The starting design is a 66-residue minibinder that lays its second and third helices against loops of a pentapeptide repeat-containing protein from Cyanophyceae.

Target sequence, possibly a single domain: MNQFLDQQPTHQPSNQQANQQANWELAKKLAVQTAAEQIARLKSGVAHWNQWRKAHPNIGIELLGAALSEINLSGADLSEADLRQANLSRANLGGADLVSSYLIGATLCDANLSGADLRGADLSLTHLAGADLRGADLRLANLNGADLREADLRGADLSLADLSLASLDFANLVGADLGEAILSETSLRTANVKEALFSENPGLSAHDKAYLISRGAVVPGNSQKVVANRPPNIRPETTLT

Starting binder: MSKLSKLLERMIDIDETGNVNAQILKEVIMEVHEVREENAESEENPEEFSEVFELAYKLMKMVKKR

In silico complex, binder last:
Amino acid sequence: MNQFLDQQPTHQPSNQQANQQANWELAKKLAVQTAAEQIARLKSGVAHWNQWRKAHPNIGIELLGAALSEINLSGADLSEADLRQANLSRANLGGADLVSSYLIGATLCDANLSGADLRGADLSLTHLAGADLRGADLRLANLNGADLREADLRGADLSLADLSLASLDFANLVGADLGEAILSETSLRTANVKEALFSENPGLSAHDKAYLISRGAVVPGNSQKVVANRPPNIRPETTLT
Amino acid sequence: MSKLSKLLERMIDIDETGNVNAQILKEVIMEVHEVREENAESEENPEEFSEVFELAYKLMKMVKKR
């Protein structure tokens, strides 16, 4: 299992530089081992994964670029997990805990995310085409530039989400809550918005609102004005590069 | 000549004016998604995806500054 850890190149810089280089090489080996162990643990089953998470609440979850297509992760505790660029195509994440997870650039096409908790997740540039997001909690999620074409968002809570530059073409938003969602440059014209709630949305013109109303959306008037504080913008990202 | 190269040339014009055109940015973002979709069965990201992803990400940060 750890045979590749036995072999170290010999480079003899100054003693301080050699110690730093050796520490760096050890850190890299431990990181690779940790990621491989977490992927294997995840693939061994959700119940074992959740048990392990409960026993080790301070271990960061490192699944960057993980190949997890078609995996069953229903109900998994993936809160705060680093899933950037992971392949989760057609995975089952129904009811999963993805709170504050990092899914930047991940592929989730045709995945089941029904009932998932995605509050505060970073889903920027995520490929979600055809995903099942029925009843998902997407409050405060970053969906900037996400591809949600043909996604099923019936009953999803998208309030305060950032959907700037996202495509919702042909998405099903029946009964979804988009209150205070940021909709700057969002493609919405072909979505089914019957009974969807739009209120206080940056990026919607009066013409956009009239169109949405004509398509069955609920767009309340300005009677619900609150203190002039705006919802938070996209959360700062320390690793966005 | 790839779609990325053509989009980069249009982006140069935008840099000269100081504004990022939202339509060009949407085209770059769509290319990110098309590349991913074309390689959905791959276990690794193709090289083209990494280049397009980095371009899209960089452009999105530029728009948000404005």

The binder's Ile29, His33, Phe53, Ala56, Tyr57 and Met60 gather around target Leu125, while its Leu25, Lys26 and Ile29 rest on target Leu165. Farther out, binder Glu37 and Lys64 form salt bridges with target Arg149 and Asp162, respectively. All structures and binding effects here are computed estimates, untested by experiment.

## Mutant 1: F49R

Binder Phe49, in helix 3, only grazes target Gln85 and Gly105. Should F49R be made, recognition of the target is predicted to improve. The arginine finds no steady partner, and neighboring contacts shift, with binder Met60 reaching target Leu165. Arginine may simply suit a largely unburied position better. This mutant becomes the current lead.

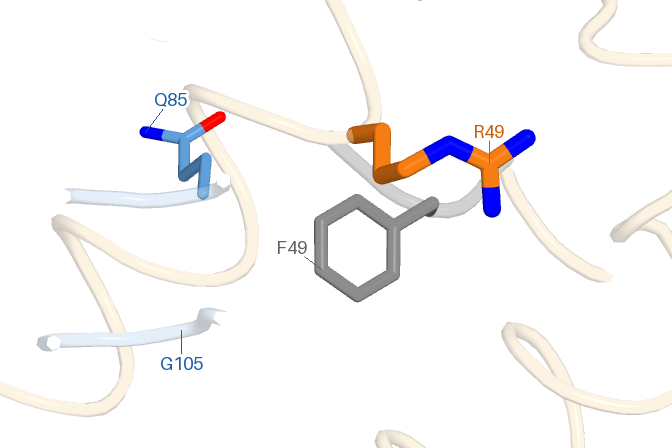
F49R beside target Gln85 and Gly105, with the old side chain gray, the new one orange and target residues blue. Each close-up shows one of several predicted models, with close polar atoms joined by dashes; the description keeps to bonds found in a majority of the models.

## Mutant 2: E54D/M60Q

In helix 3, Glu54 brushes target Arg84, and Met60 packs against target Leu125, Asn144 and Leu165. In the presence of E54D/M60Q, predicted binding appears greatly diminished. No reliable pose emerges. A polar amide probably fits poorly between the leucines, though either mutation could be responsible.

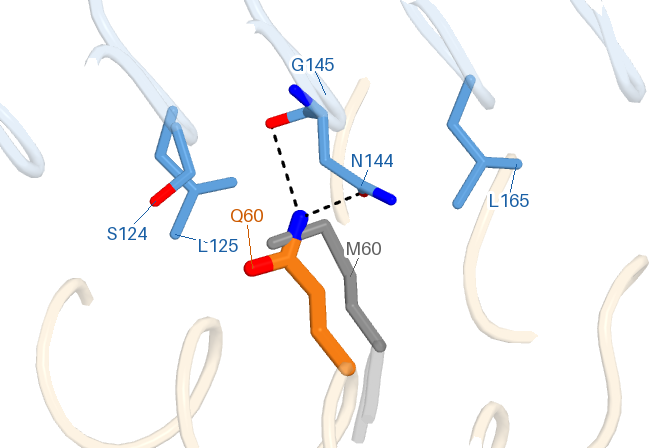
M60Q with target Leu125, Asn144 and Leu165.

## Mutant 3: E41N

Glu41, in the loop between helices 2 and 3, has no lasting target contact. The binder bearing E41N is expected to stick far worse than the current lead. Its placement becomes uncertain, which the contacts do not explain.

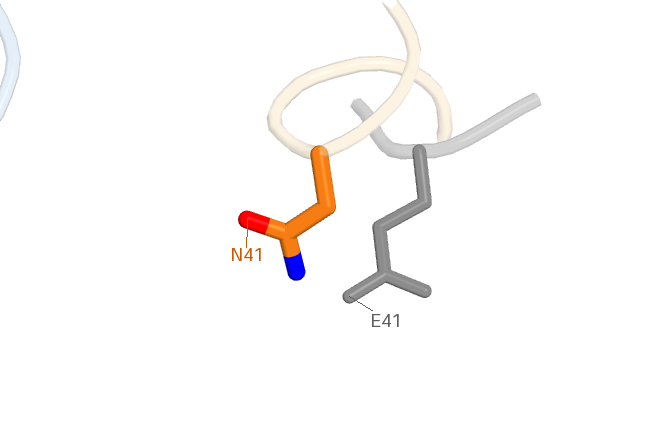
E41N laid onto the lead's pose, with no target residue close enough to draw.

## Mutant 4: K26H/H33K

In helix 2, Lys26 rests on target Leu165 and salt-bridges to Glu185. His33 packs against target Leu125 and Asp147 and hydrogen-bonds to the Gly145 backbone. With K26H/H33K, modeled recognition deteriorates sharply. The binder has no dependable pose, perhaps through losing the charge pair, the fitted ring or both.

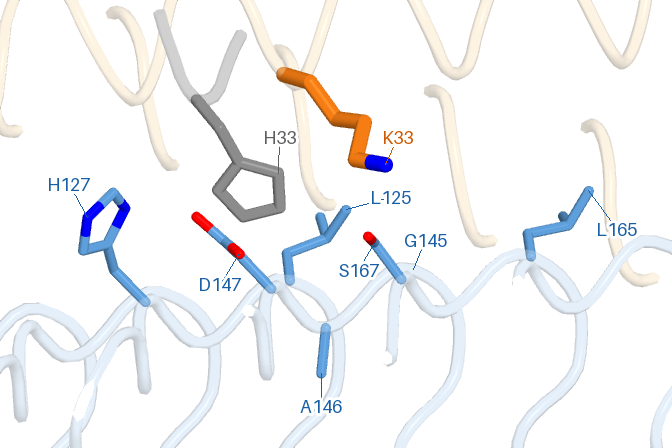
H33K with target Leu125, Gly145 and Asp147.

## Mutant 5: R36F/V63T

Arg36, in helix 2, hydrogen-bonds to target Thr107 and the Gly105 backbone, while Val63, in helix 3, has no steady partner. In the presence of R36F/V63T, computed binding appears much weaker. The pose is unresolved. Phenylalanine cannot donate arginine's hydrogen bonds, a plausible cause, although V63T may contribute.

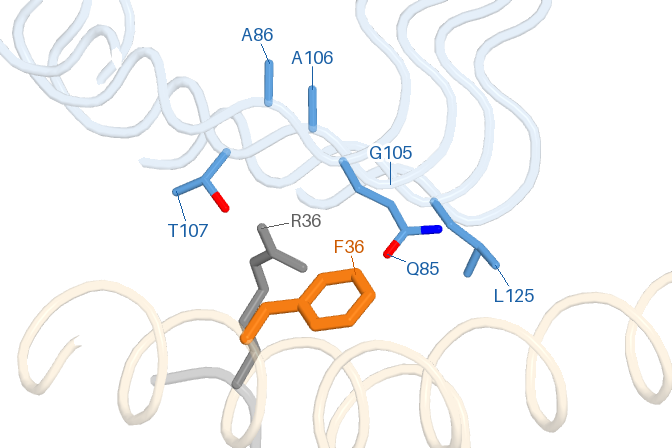
R36F with target Gly105 and Thr107.

## Mutant 6: E47Y/F53Q

In helix 3, Glu47 makes no regular contact, whereas Phe53 lies against target Gln85, Gly105 and Leu125. The binder bearing E47Y/F53Q is predicted to stick far worse than the current lead. No convincing pose forms. Losing the ring is the likelier cause, since glycine leaves backbone exposed for a flat side chain to cover.

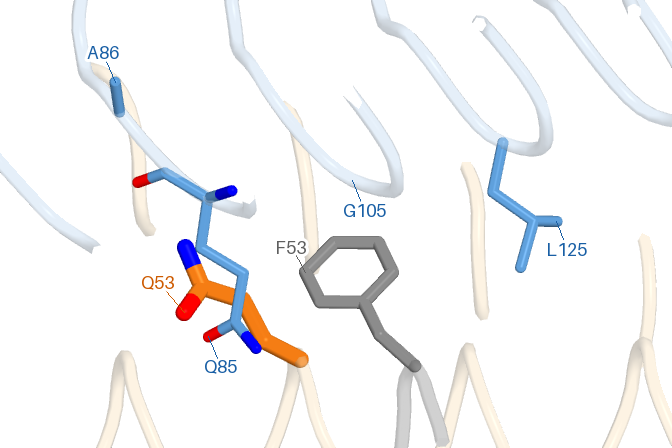
F53Q laid onto the lead's pose, near target Gln85, Gly105 and Leu125.

## Mutant 7: E37D

Glu37, in helix 2, packs on target His127 and salt-bridges to Arg149, close to the like-charged Asp147. Should E37D be made, recognition is expected to deteriorate steeply. The model cannot place the binder confidently. Aspartate keeps the charge but is a carbon shorter, so reaching the target's arginine may be what matters.

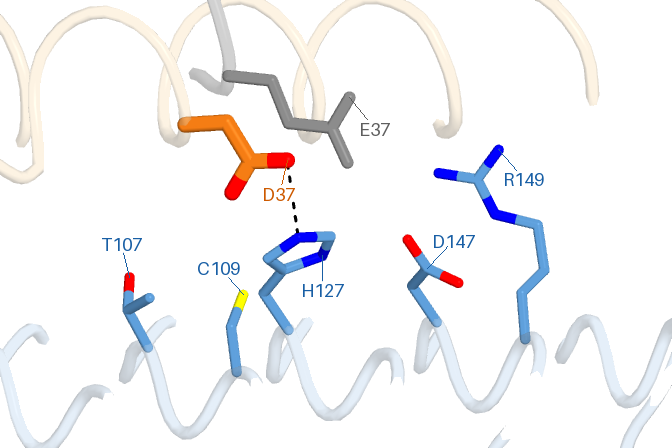
E37D with target His127, Asp147 and Arg149.

## Mutant 8: F53D

This mutation replaces only the ring covering target Gln85, Gly105 and Leu125. In the presence of F53D, modeled binding appears severely diminished. There is no trustworthy pose. Aspartate would cover less surface and press a charge against leucine, both probably costly.

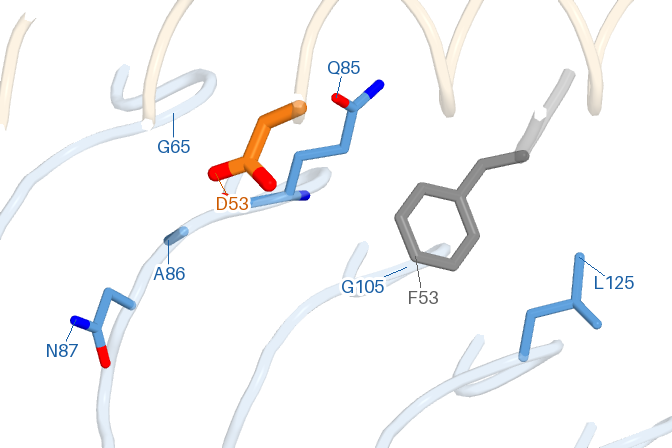
F53D laid onto the lead's pose, near target Gln85, Gly105 and Leu125.

## Mutant 9: F53L

Here Phe53, on the same target patch, gives way to another hydrophobic residue. The binder bearing F53L is predicted to stick much worse than the current lead. Again the pose is uncertain. Hydrophobicity alone seems insufficient, as branched leucine lacks the ring's reach and flat face.

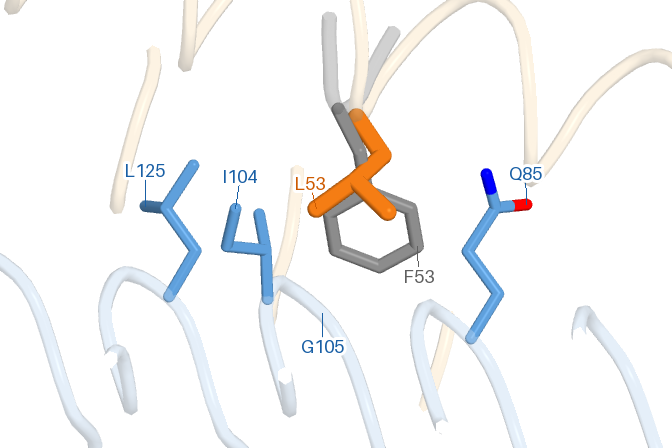
F53L with target Gln85, Ile104, Gly105 and Leu125.

## Mutant 10: P46L/F53Y

Pro46, early in helix 3, has no steady contact, and Phe53 covers target Gln85, Gly105 and Leu125. Should P46L/F53Y be made, recognition is predicted to improve greatly. Tyr53 keeps that packing and adds a hydrogen bond to target His127, while Leu46 settles on target Leu64 and Gln85. Binder Glu41 now hydrogen-bonds to target Asn87 and salt-bridges to Arg90. Either mutation could drive the gain, and both carry forward in the new lead.

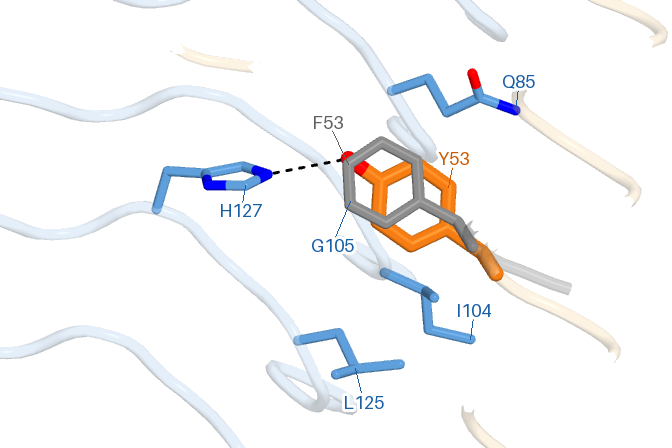
F53Y with target Gln85, Gly105, Leu125 and His127.

## Mutant 11: E37V/M60N

Glu37 pairs with target Arg149, and Met60 spans target Leu125, Asn144 and Leu165. In the presence of E37V/M60N, computed binding appears greatly diminished. Val37 merely skims target His127, and Asn60 hydrogen-bonds to target Asn144 but leaves both leucines. Even with binder Arg36 bonding to target Thr107, the lost salt bridge and packing seem to outweigh the gains.

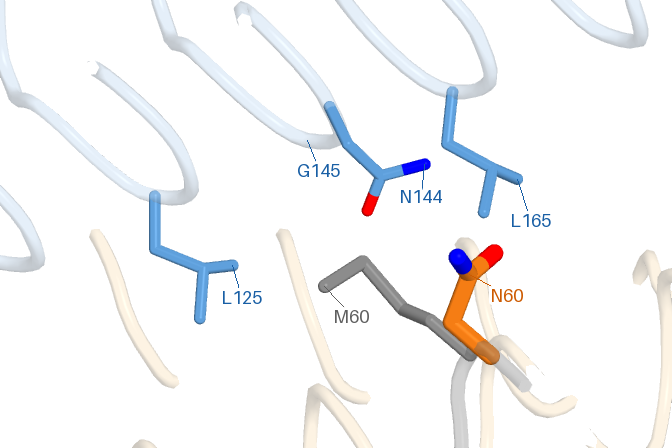
M60N with target Leu125, Asn144 and Leu165.

## Mutant 12: L46K/R49Q

Leu46 packs on target Leu64 and Gln85, and Arg49 now hydrogen-bonds to that glutamine. The binder bearing L46K/R49Q is expected to stick far worse than the current lead. Lys46 only grazes target Gly65, and Gln49 scarcely reaches target Gln85. Loosening both holds on this edge may explain the drop.

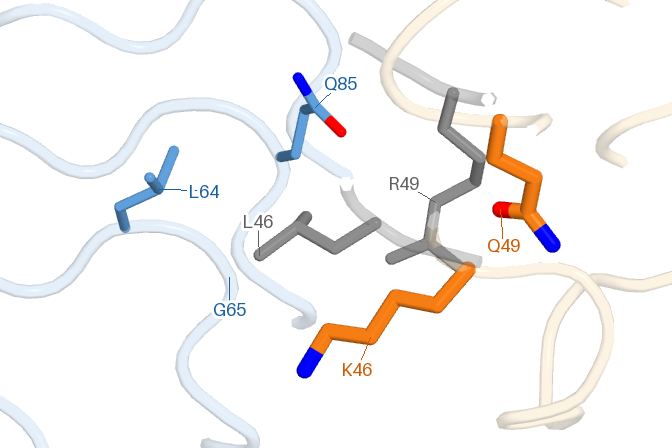
L46K/R49Q with target Leu64, Gly65 and Gln85.

## Mutant 13: L25A/L46E

Leu25, in helix 2, rests on target Leu165, and Leu46 on target Leu64 and Gln85. Should L25A/L46E be made, predicted recognition continues about unaltered. Ala25 and Glu46 keep only glancing contact with target Leu165 and Leu64, respectively. Neither binder leucine seems essential, which hints that Tyr53 and Arg49 mattered more in the earlier pairs. The current lead stays.

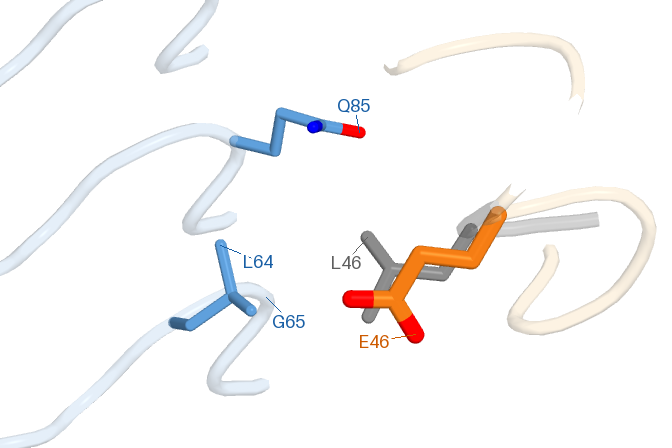
L46E with target Leu64, Gly65 and Gln85.

## Mutant 14: Y53P

Tyr53 covers target Gln85, Gly105 and Leu125 and hydrogen-bonds to His127. In the presence of Y53P, modeled binding appears drastically diminished. No credible pose remains. Proline removes the aromatic face and hydroxyl, and probably distorts helix 3 because it cannot donate a backbone hydrogen bond.

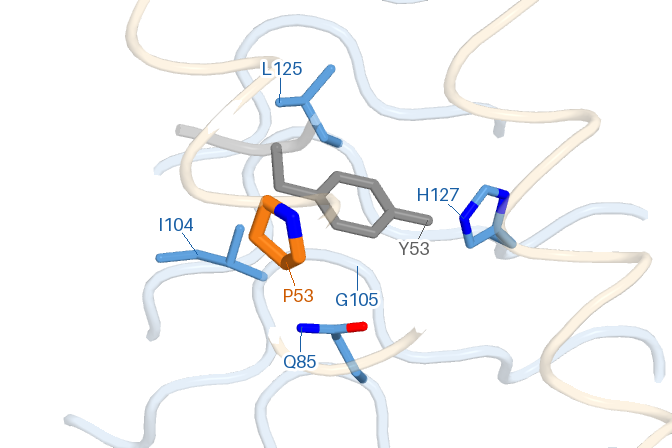
Y53P laid onto the lead's pose, near target Gln85, Gly105, Leu125 and His127.

## Mutant 15: E41G/K65W

Glu41 engages target Asn87 and Arg90, while Lys65, near the binder's C terminus, has no stable partner. The binder bearing E41G/K65W is predicted to stick far worse than the current lead. Its position is poorly defined. Glycine gives up the polar contacts and may loosen the loop, but the tryptophan's share is unknown.

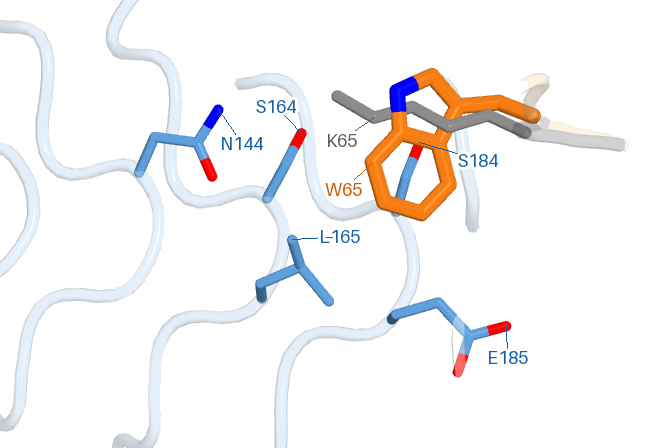
K65W with target Ser164, Leu165, Ser184 and Glu185.

## Mutant 16: E41P

Glu41, with its hydrogen bond to target Asn87 and salt bridge to Arg90, now changes alone. Should E41P be made, recognition is expected to deteriorate. Pro41 just brushes target Gly65 and Gln85. Binder Arg36 gains a hydrogen bond to target His127, but binder His33 and Ala56 slip off target His127 and Leu125, respectively. Lost bonds may contribute, though E41N was costly before they formed, so loop shape may matter too.

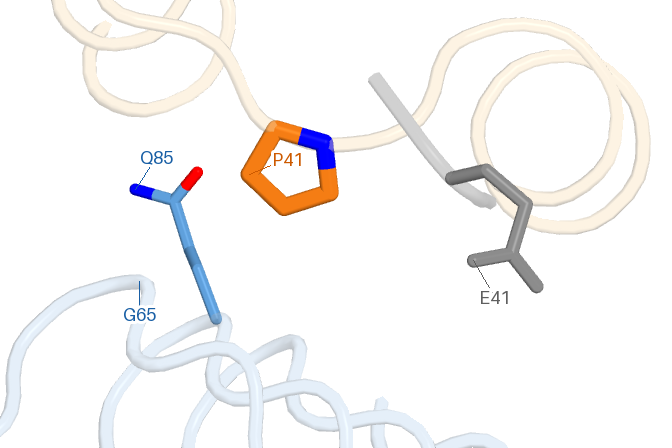
E41P near target Gly65 and Gln85, with the previous binder laid onto the new pose.

## Mutant 17: M60E

Met60 sits among target Leu125, Asn144 and Leu165. In the presence of M60E, predicted binding appears far weaker. No reliable pose is found. Burying a carboxylate between leucines is likely expensive, consistent with the mutants carrying glutamine or asparagine here.

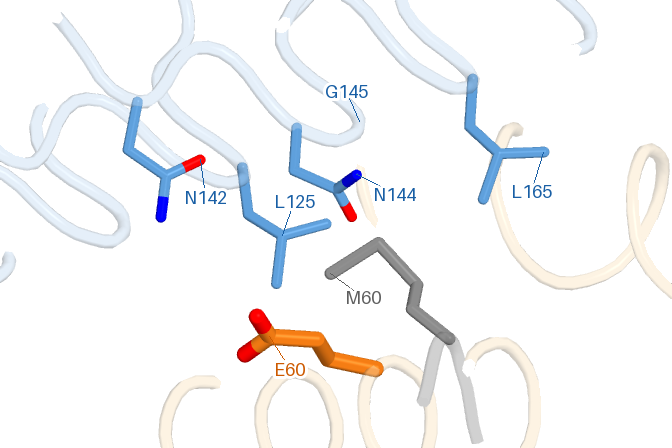
M60E laid onto the lead's pose, near target Leu125, Asn144 and Leu165.

## Mutant 18: V63W

Val63, late in helix 3, makes no steady target contact. The binder bearing V63W is predicted to stick better than the current lead. Trp63 packs against target Leu165, Ser184 and Glu185, its large ring apparently bridging a gap that valine cannot. The mutation is kept.

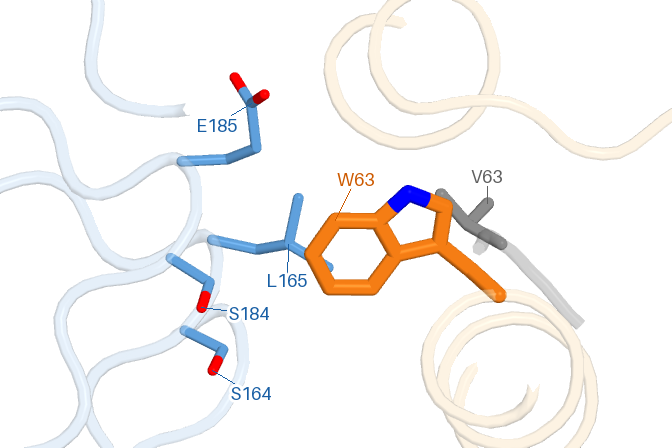
V63W with target Leu165, Ser184 and Glu185.

## What the target wants

The best design overall carries P46L/F49R/F53Y/V63W. It has a confidently modeled interface and is predicted to bind far better than the starting design.

Final binder: MSKLSKLLERMIDIDETGNVNAQILKEVIMEVHEVREENAESEENLEERSEVYELAYKLMKMWKKR

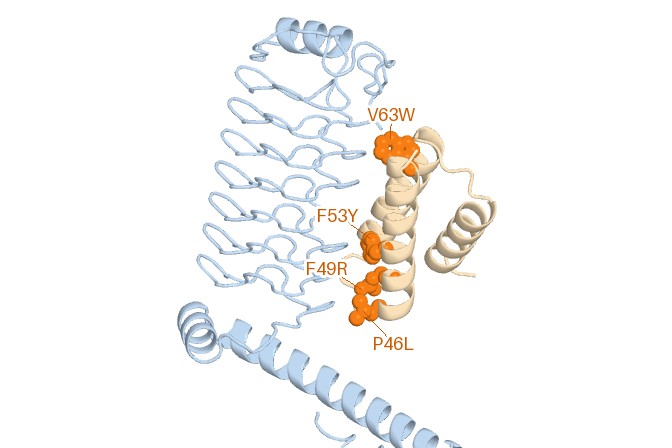
The final complex, with the target pale blue, the binder pale orange and the mutated side chains as orange spheres.

The predictions favor a hydrophobic center over target Leu125 and Leu165, supplied by binder Ile29 and Met60 and extended by Trp63. Binder position 53 wants an aromatic ring across target Gln85, Gly105 and Leu125. Tyrosine appears in the best design, although its hydrogen bond to target His127 does not persist there.

Around that center, the models favor long polar side chains: binder Glu41 toward target Asn87 and Arg90, and Arg49 toward target Gln85. Glu37 also seems worth keeping, though its salt bridge is absent from the final model. Binder Lys26, His33 and Arg36 retain polar contacts, but were changed only in pairs, so their individual worth is less certain. Positions 25 and 46 appear more forgiving.

The predictions argue against nonaromatic residues at binder position 53, polar or charged ones at 60, shorter ones at 37, and replacing the loop's Glu41.